# Designing a nanobody against a STAS domain-containing protein

The target is a STAS domain-containing protein from unclassified Acidobacteriota.

Target sequence: MTNIGIKERRVEGVTILDADGQGRICLRFGASTVPLPKAVQSLLEEGQNHILLNLAGVTYIDADGLLELVSTWITLNENGGQIKVVHLTPKLRELMANTKVLTLFEVYENESQAVDSFGNCTFATAQ

Starting nanobody, numbered sequentially along the chain: QVQLVESGGGLVQPGRSLRLSCAASGYIPIILSMAWYRQAPGKQRELVASIDIFGIIDYADSVKGRFTISRDNGKNTVYLQMNSLKPEDTAVYYCNVNRNMYWGQGTQVTVSS

A model of the two together, with the target as the first chain:
């Protein structure tokens, strides 16, 4: 099984995970390769509880990958965190809809809109 | 929180049948995999049967043709129909949901004359 690299970035209090590859989603953080649920548990322990998963580079996911998405959602949901998705390809959207995994996730077409959805910033007069 | 409860175990004679059930209480947002494992005394826990969300079923070679895994449509319940039971099927049978995420406490199946 080939592990897929994940690049982590931070935008306005949201941790963005840019996934790239196909098959099972396995994430690499630093020199280690870890499953996505375990990587997210580590982010929670670091105080990062708003996670945005960018799937633009993911062409398909098998049953193990779907399980990892569900496990990740459960981990965050049980620990006071949130995970959302941006840039879901049409084929992956259909797969997630048919398996009902899509019902767990808010999906956005625009990264800025997704980031704002965590309630980090209601633009207006504050501050 | 999630609790998996197995039922249907017991003592039966060789050649007879048992039907195991496992029901989940609590919230499981999506069930992607349901399975039965068993562990005989002094042995490692082994997969008996599994069914995934795509309908792919896998059986241990030792039970093929005798055991059937199934699940209720729209319910969080999985079954194991065990026909033509043999003494070597004697074990504690465990329900499993979503791989390593949720396990039941186990139900004893004993096949003896």
């Amino acid at each position: 099984m080939t592990n897929i690299g994940i690049k982590e970035r931070r935008v306005e209090g949201v941790t963005i995970l840019d996934a790239d590859g196909q098959g099972r989603i396995c994430l690499r953080f630093g020199a280690s390769t870890v499953p996505l649920p375990k990587a997210v548990q580590s982010l929670l322990e670091e105080g990062q509880n708003h996670i945005l998963l960018n799937l633009a580079g993911v062409t398909y996911i098998d049953a193990d990958g779907l399980l990892e998405l569900v496990s990740t959602w459960i981990t965050l949901n049980e620990n006071g965190g949130q995970i959302k998705v941006v840039h879901l390809t049409p084929k992956l959207r259909e797969l997630m809809a048919n398996t009902k995994v899509l019902t767990l996730f808010e999906v956005y077409e625009n990264e800025s809109q997704a980031v704002d959805s965590f309630g980090n910033c209601t633009f207006a007069t504050a501050q | 929180q999630v609790q998996l409860v197995e039922s249907g175990g017991g003592l039966v004679q060789p050649g007879r049948s048992l039907r195991l059930s496992c029901a989940a209480s609590g919230y499981i947002p999506i069930i992607l995999s349901m399975a039965w494992y068993r562990q005989a005394p002094g042995k490692q826990r082994e997969l008996v049967a599994s069914i995934d969300i795509f309908g792919i079923i896998d059986y241990a070679d030792s039970v093929k043709g005798r055991f059937t895994i199934s699940r209720d449509n729209g319910k969080n319940t999985v079954y194991l129909q065990m026909n033509s039971l043999k003494p070597e099927d004697t074990a504690v049978y465990y329900c499993n949901v979503n791989r390593n995420m949720y396990w039941g406490q186990g139900t004893q199946v004993t096949v003896s004359s």

Nothing here was tested at the bench, so every structure and every change in binding is a computed prediction.

## Step 1: L32N

What does L32N, in the binder's CDR1, do? It is predicted to impair binding. Leu32 packs against the target's helical residues Leu66, Leu67 and Val70, whereas the asparagine variant cannot be placed with confidence. A polar amide is probably a poor partner for these hydrocarbon side chains. The starting nanobody remains the working design.

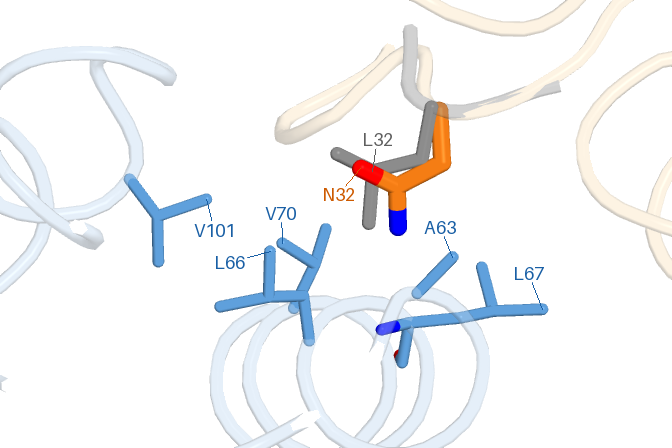
L32N laid onto the earlier pose near target Leu66, Leu67 and Val70, with the old side chain gray, the new one orange and target residues blue. Only one of the repeated predictions is pictured each time, with dashes for its possible hydrogen bonds; the text goes by what most predictions agree on, which may be fewer bonds.

## Step 2: I53V

How does I53V fare in CDR2? It brings a large predicted gain and enters the working design. Valine, one carbon smaller, rests on target Thr99 just as isoleucine does. Elsewhere, binder Pro29 loses touch with target Ile74, and binder Leu32 with target Val70. These contacts do not explain the improvement.

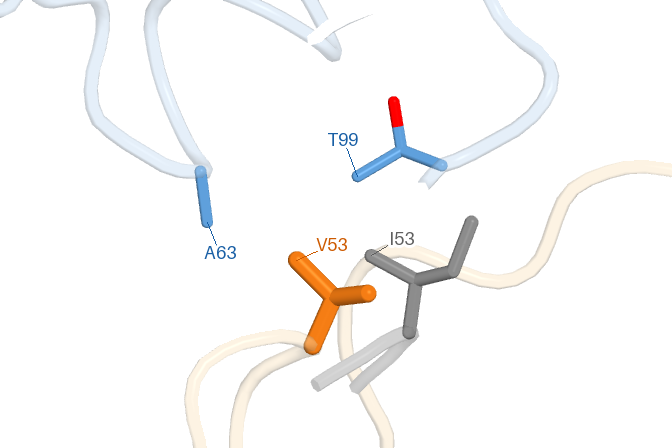
I53V beside target Ala63 and Thr99.

## Step 3: Y27Q, I30W and R99Y

What happens when Y27Q and I30W in CDR1 join R99Y in CDR3? Predicted affinity is far lower, and no reliable pose emerges. In the working design, Tyr27 grazes target Lys100, and Ile30 sits against target Val70, Lys100, Val101 and Leu104. Binder Arg99 lies on target Leu67 and forms a salt bridge with Asp64. Tryptophan may be too bulky and tyrosine lacks arginine's charge, but no single substitution can be blamed.

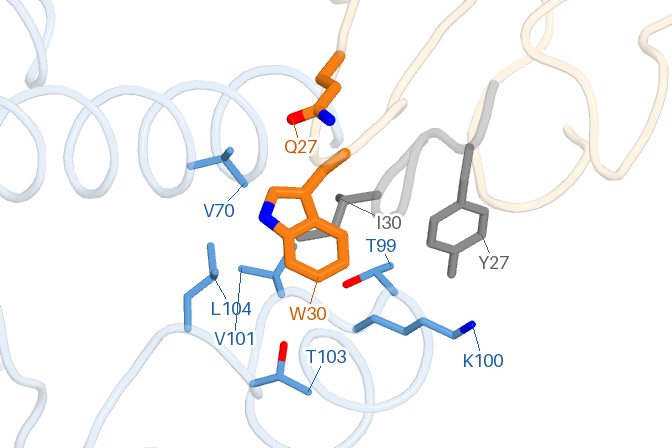
I30W and Y27Q near target Val70, Lys100, Val101 and Leu104.

## Step 4: Y27R, L32D and D52G

And Y27R and L32D, with D52G in CDR2? The variant comes out far behind in the prediction, with its position uncertain. Binder Leu32, now against target Leu66, Leu67 and Val101, gives way to a charge that would be costly to bury. Glycine also removes the side chain of binder Asp52, which rests on target Ala63. Either could contribute, as could Arg27.

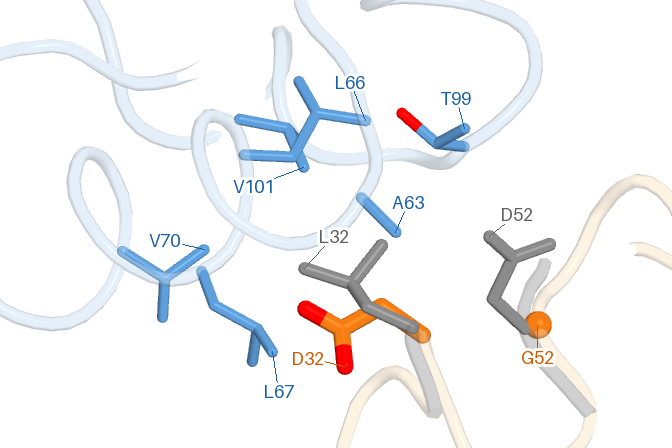
L32D and D52G laid onto the earlier pose near target Ala63, Leu66, Leu67 and Val101.

## Step 5: F54Q

What about F54Q in CDR2? It is predicted to bind much more weakly. Phe54 packs against target Asp62, Ala63, Leu66, Leu95 and Thr99, while glutamine holds no lasting contact. Binder Asp52 also leaves target Ala63, although Pro29 regains target Ile74. The ring seems to be an anchor, covering a largely nonpolar surface that a flexible amide cannot match.

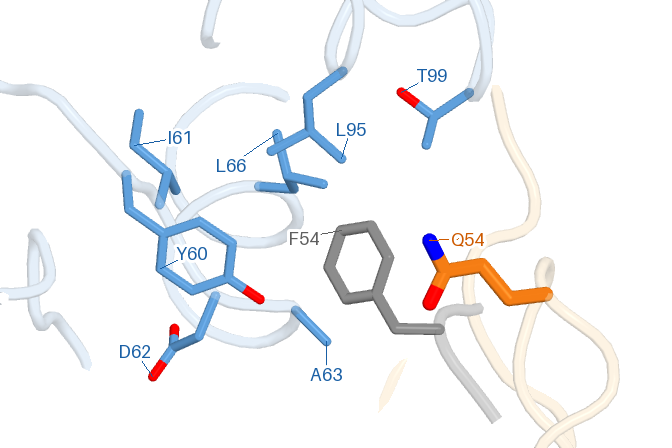
F54Q with target Asp62, Ala63, Leu66, Leu95 and Thr99.

## Step 6: I30A

What does I30A do on its own? Predicted affinity is about the same, so the working design keeps Ile30. Alanine retains target Val101 but gives up Val70, Lys100 and Leu104. Neighboring binder Pro29 picks up Leu104, which may offset the lost packing. A residue can touch much of the target and still be replaceable.

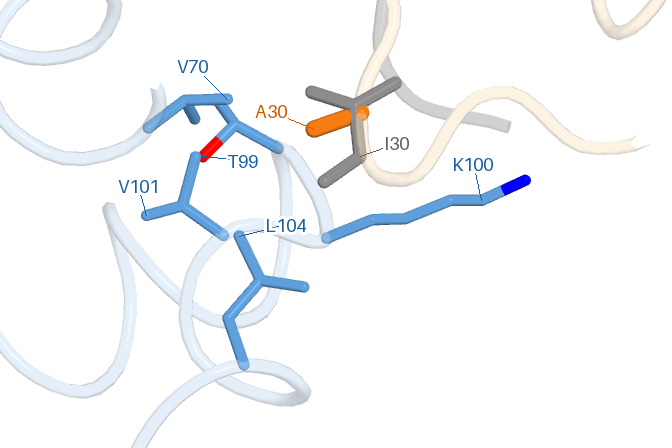
I30A beside target Val70, Lys100, Val101 and Leu104.

## Step 7: I30T

How does I30T compare? The result is a predicted loss. Threonine trades isoleucine's packing for a hydrogen bond to the backbone of target Thr99, and binder Pro29 again reaches target Leu104. Since alanine is tolerated, small size is an unlikely cause. The new bond may not repay the cost of taking a hydroxyl out of water.

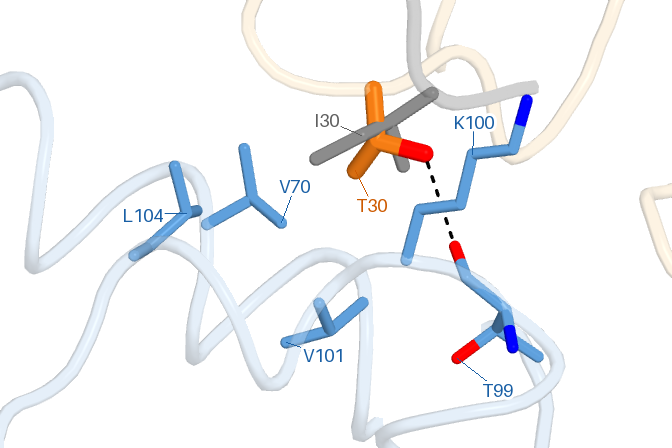
I30T near target Thr99, Val101 and Leu104.

## Step 8: I57L

Does I57L, in CDR2, make a difference? Predicted binding is essentially unchanged, and the substitution is left behind. Neither side chain stays in contact with the target, so exchanging these similar residues presumably leaves the interface alone.

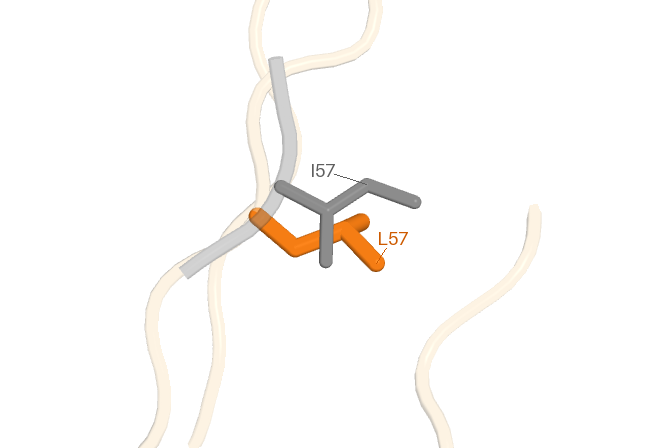
I57L, with no target residue near enough to draw.

## Step 9: L32I

What comes of L32I? It finishes roughly level in the prediction, and Leu32 stays. Isoleucine keeps target Leu66 and Leu67, loses Val101, and adds Ala63 and Val70. Set beside the asparagine result, this suggests that nonpolar character matters more here than exact branching.

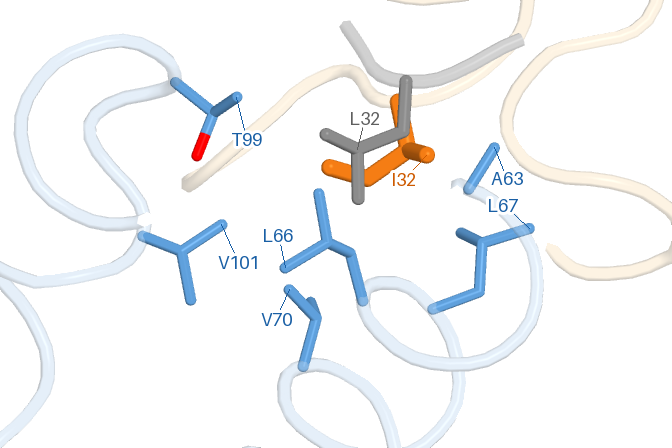
L32I among target Ala63, Leu66, Leu67, Val70 and Val101.

## Step 10: I30F

How does the binder respond to I30F? It is predicted to bind more weakly. Phenylalanine meets target Val70, Lys100, Val101 and Leu104, just as isoleucine does, so the contacts give no explanation. The larger ring may simply fit less comfortably.

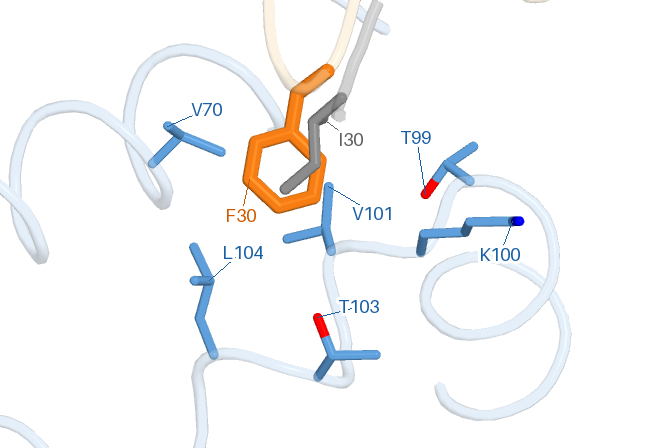
I30F with target Val70, Lys100, Val101 and Leu104.

## Step 11: I30S, V53E and M101D

What if I30S, V53E and the CDR3 substitution M101D arrive together? The predicted loss is large, and the binder has no dependable placement. All three replace nonpolar side chains that touch the target: Ile30 in its patch around Val101, Val53 on Thr99, and Met101 on Val70. A hydroxyl and two carboxylates probably suit these surfaces poorly, though their effects cannot be separated.

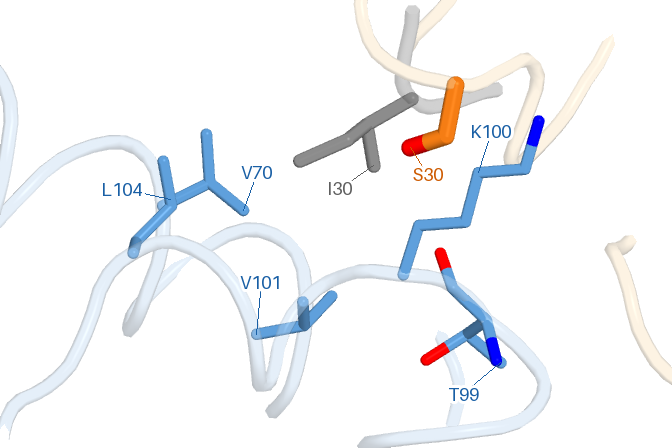
I30S laid onto the earlier pose near target Val70, Val101 and Leu104.

## Step 12: I30M

Where does I30M land? It comes out behind in the prediction. Methionine preserves isoleucine's contacts with target Val70, Lys100, Val101 and Leu104, leaving the cause unclear. With alanine tolerated and phenylalanine disfavored, one reading is that this site prefers compact nonpolar side chains.

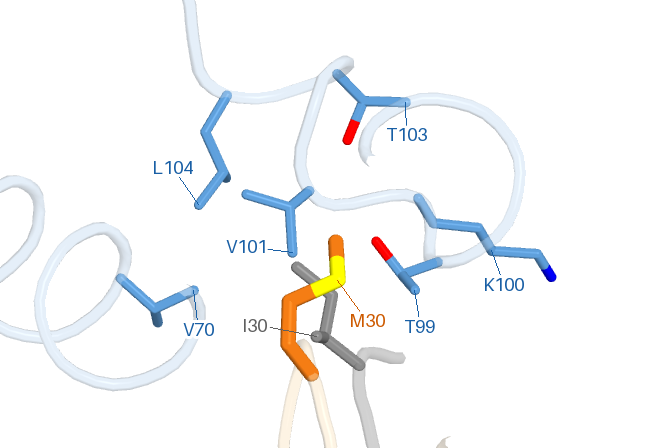
I30M beside target Val70, Lys100, Val101 and Leu104.

## Step 13: Y27A, I30Y and L32F

What do Y27A, I30Y and L32F do to CDR1? They are predicted to impair binding severely, and the pose becomes uncertain. Alanine removes the ring that brushes target Lys100, while new rings replace binder Ile30 and Leu32, which both touch target Val101. Crowding is plausible but unproven.

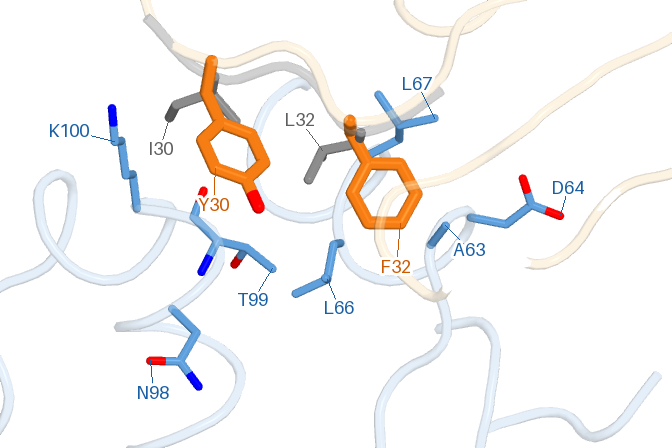
I30Y and L32F laid onto the earlier pose near target Leu66, Leu67, Thr99 and Lys100.

## Step 14: D52P

What is the effect of D52P alone? Predicted affinity is much lower. Asp52 rests against target Ala63, and with proline no trustworthy pose is found. That modest contact hardly accounts for the drop. Proline restricts the backbone and lacks an amide hydrogen, so it may distort the loop carrying binder Val53 and Phe54.

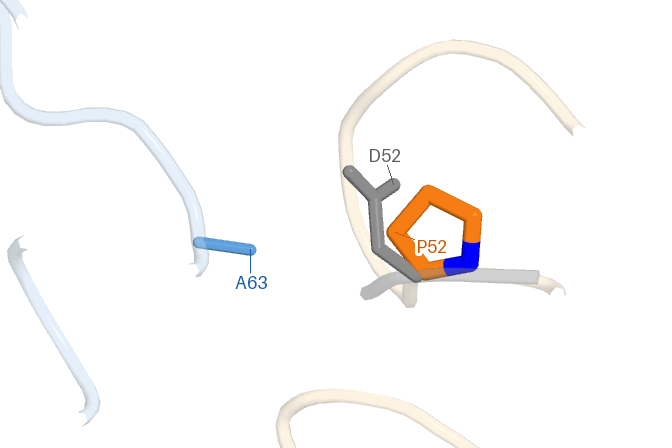
D52P laid onto the earlier pose beside target Ala63.

## Step 15: D52V, F54I and R99H

How do D52V, F54I and R99H fare as a group? They bring a large predicted loss, with no convincing placement. The binder gives up the aspartate beside target Ala63, the ring against target Leu66 and Leu95, and the arginine paired with target Asp64. Isoleucine covers less surface than phenylalanine, and histidine is short and mostly uncharged, so several causes are possible.

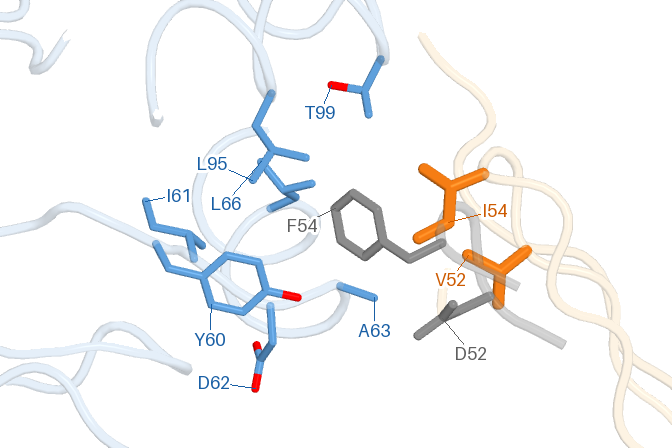
F54I and D52V near target Ala63, Leu66, Leu95 and Thr99.

## Step 16: Y27V, D52S and R99L

What follows from Y27V, D52S and R99L? The variant is predicted to bind far more weakly, and its pose is in doubt. Leucine might still pack on target Leu67, but it cannot reproduce arginine's salt bridge to Asp64. The accompanying substitutions, beside target Lys100 and Ala63, prevent pinning the loss on that alone.

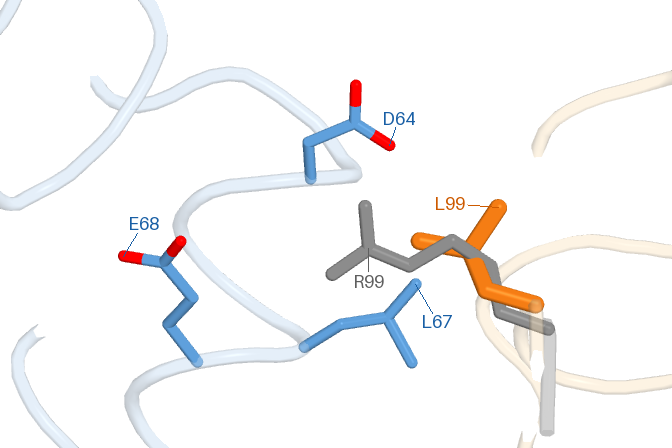
R99L near target Asp64, Leu67 and Glu68.

## Step 17: I30K, S33R and D52N

And I30K and S33R in CDR1, combined with D52N? They fall far behind in the prediction and yield no reliable complex. Lysine would bring a positive charge to a mostly nonpolar patch beside target Lys100. Arginine replaces a serine that only skims target Leu67, and asparagine removes the charge next to target Ala63. Their separate roles are unknown.

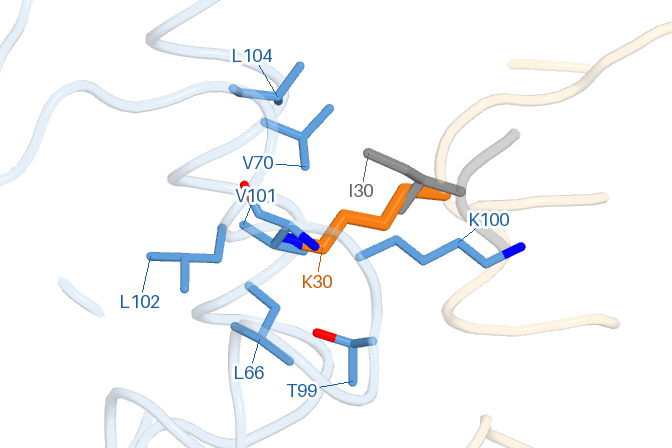
I30K laid onto the earlier pose near target Val70, Lys100, Val101 and Leu104.

## Step 18: S33F

What does S33F do by itself? It is predicted to improve binding and joins Val53 in the working design. Where serine scarcely reaches target Leu67, phenylalanine packs against Ala63, Asp64 and Leu67. Binder Met101 also gains contact with Leu67. The ring probably fills space that serine leaves open along the target helix.

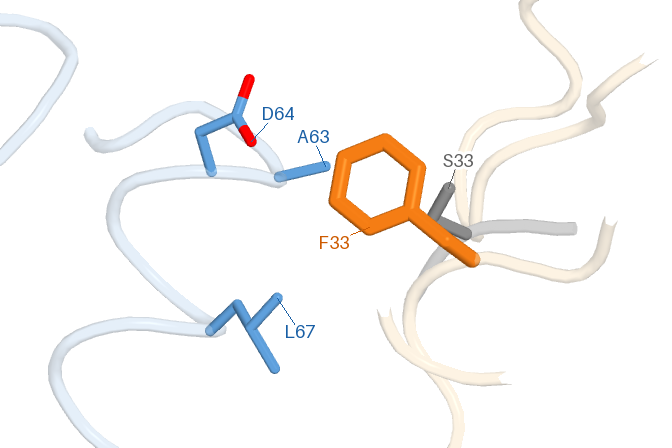
S33F with target Ala63, Asp64 and Leu67.

## Step 19: Y27W, I30A and I56T

What happens with Y27W and I30A, plus I56T in CDR2? The variant is predicted to bind more tightly, and all three are kept. Tyr27 has no stable contact by now, whereas tryptophan lies against target Trp73 and Leu104. Ala30 retains only target Val101, while binder Pro29 gains target Ile74 and Leu104. Neither residue at position 56 steadily touches the target. The broad indole ring is a plausible contributor, perhaps given room by alanine, but no variant isolates it.

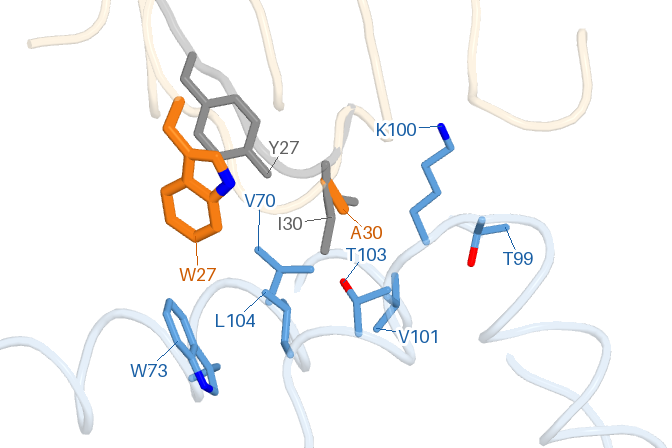
I30A and Y27W near target Trp73, Val101 and Leu104.

## What this target wants

The best design carries Y27W, I30A, S33F, I53V and I56T. Its predicted affinity is far higher than that of the starting nanobody, and its interface is modelled with confidence.

Final sequence: QVQLVESGGGLVQPGRSLRLSCAASGWIPAILFMAWYRQAPGKQRELVASIDVFGTIDYADSVKGRFTISRDNGKNTVYLQMNSLKPEDTAVYYCNVNRNMYWGQGTQVTVSS

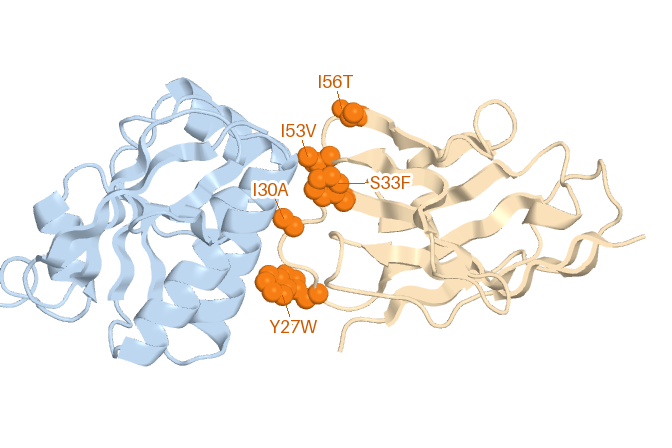
The final complex, with the target pale blue, the binder pale orange and side chains that differ from the start as orange spheres.

The predictions favor nonpolar coverage of the target's helices. In CDR1, that means leucine or isoleucine at binder position 32, against target Leu66 and Leu67, and phenylalanine at 33, over Ala63, Asp64 and Leu67. Position 30 suits alanine or isoleucine beside target Val101. Pro29 covers target Val70, Ile74 and Leu104, and Trp27 extends the interface to Trp73, though its benefit is seen only in combination.

In CDR2, the predictions favor valine at 53, on target Thr99, and the Phe54 ring against target Ala63, Leu66, Leu95 and Thr99. In CDR3, binder Asn98 and Met101 add packing around target Leu67, and Arg99 pairs with target Asp64. Arg99 and Asp52 are prudent to keep, since every variant replacing either shows a large predicted loss, although only D52P is tried alone.

The predictions argue against polar replacements at binder positions 30, 32 and 54, phenylalanine or methionine at 30, and proline at 52.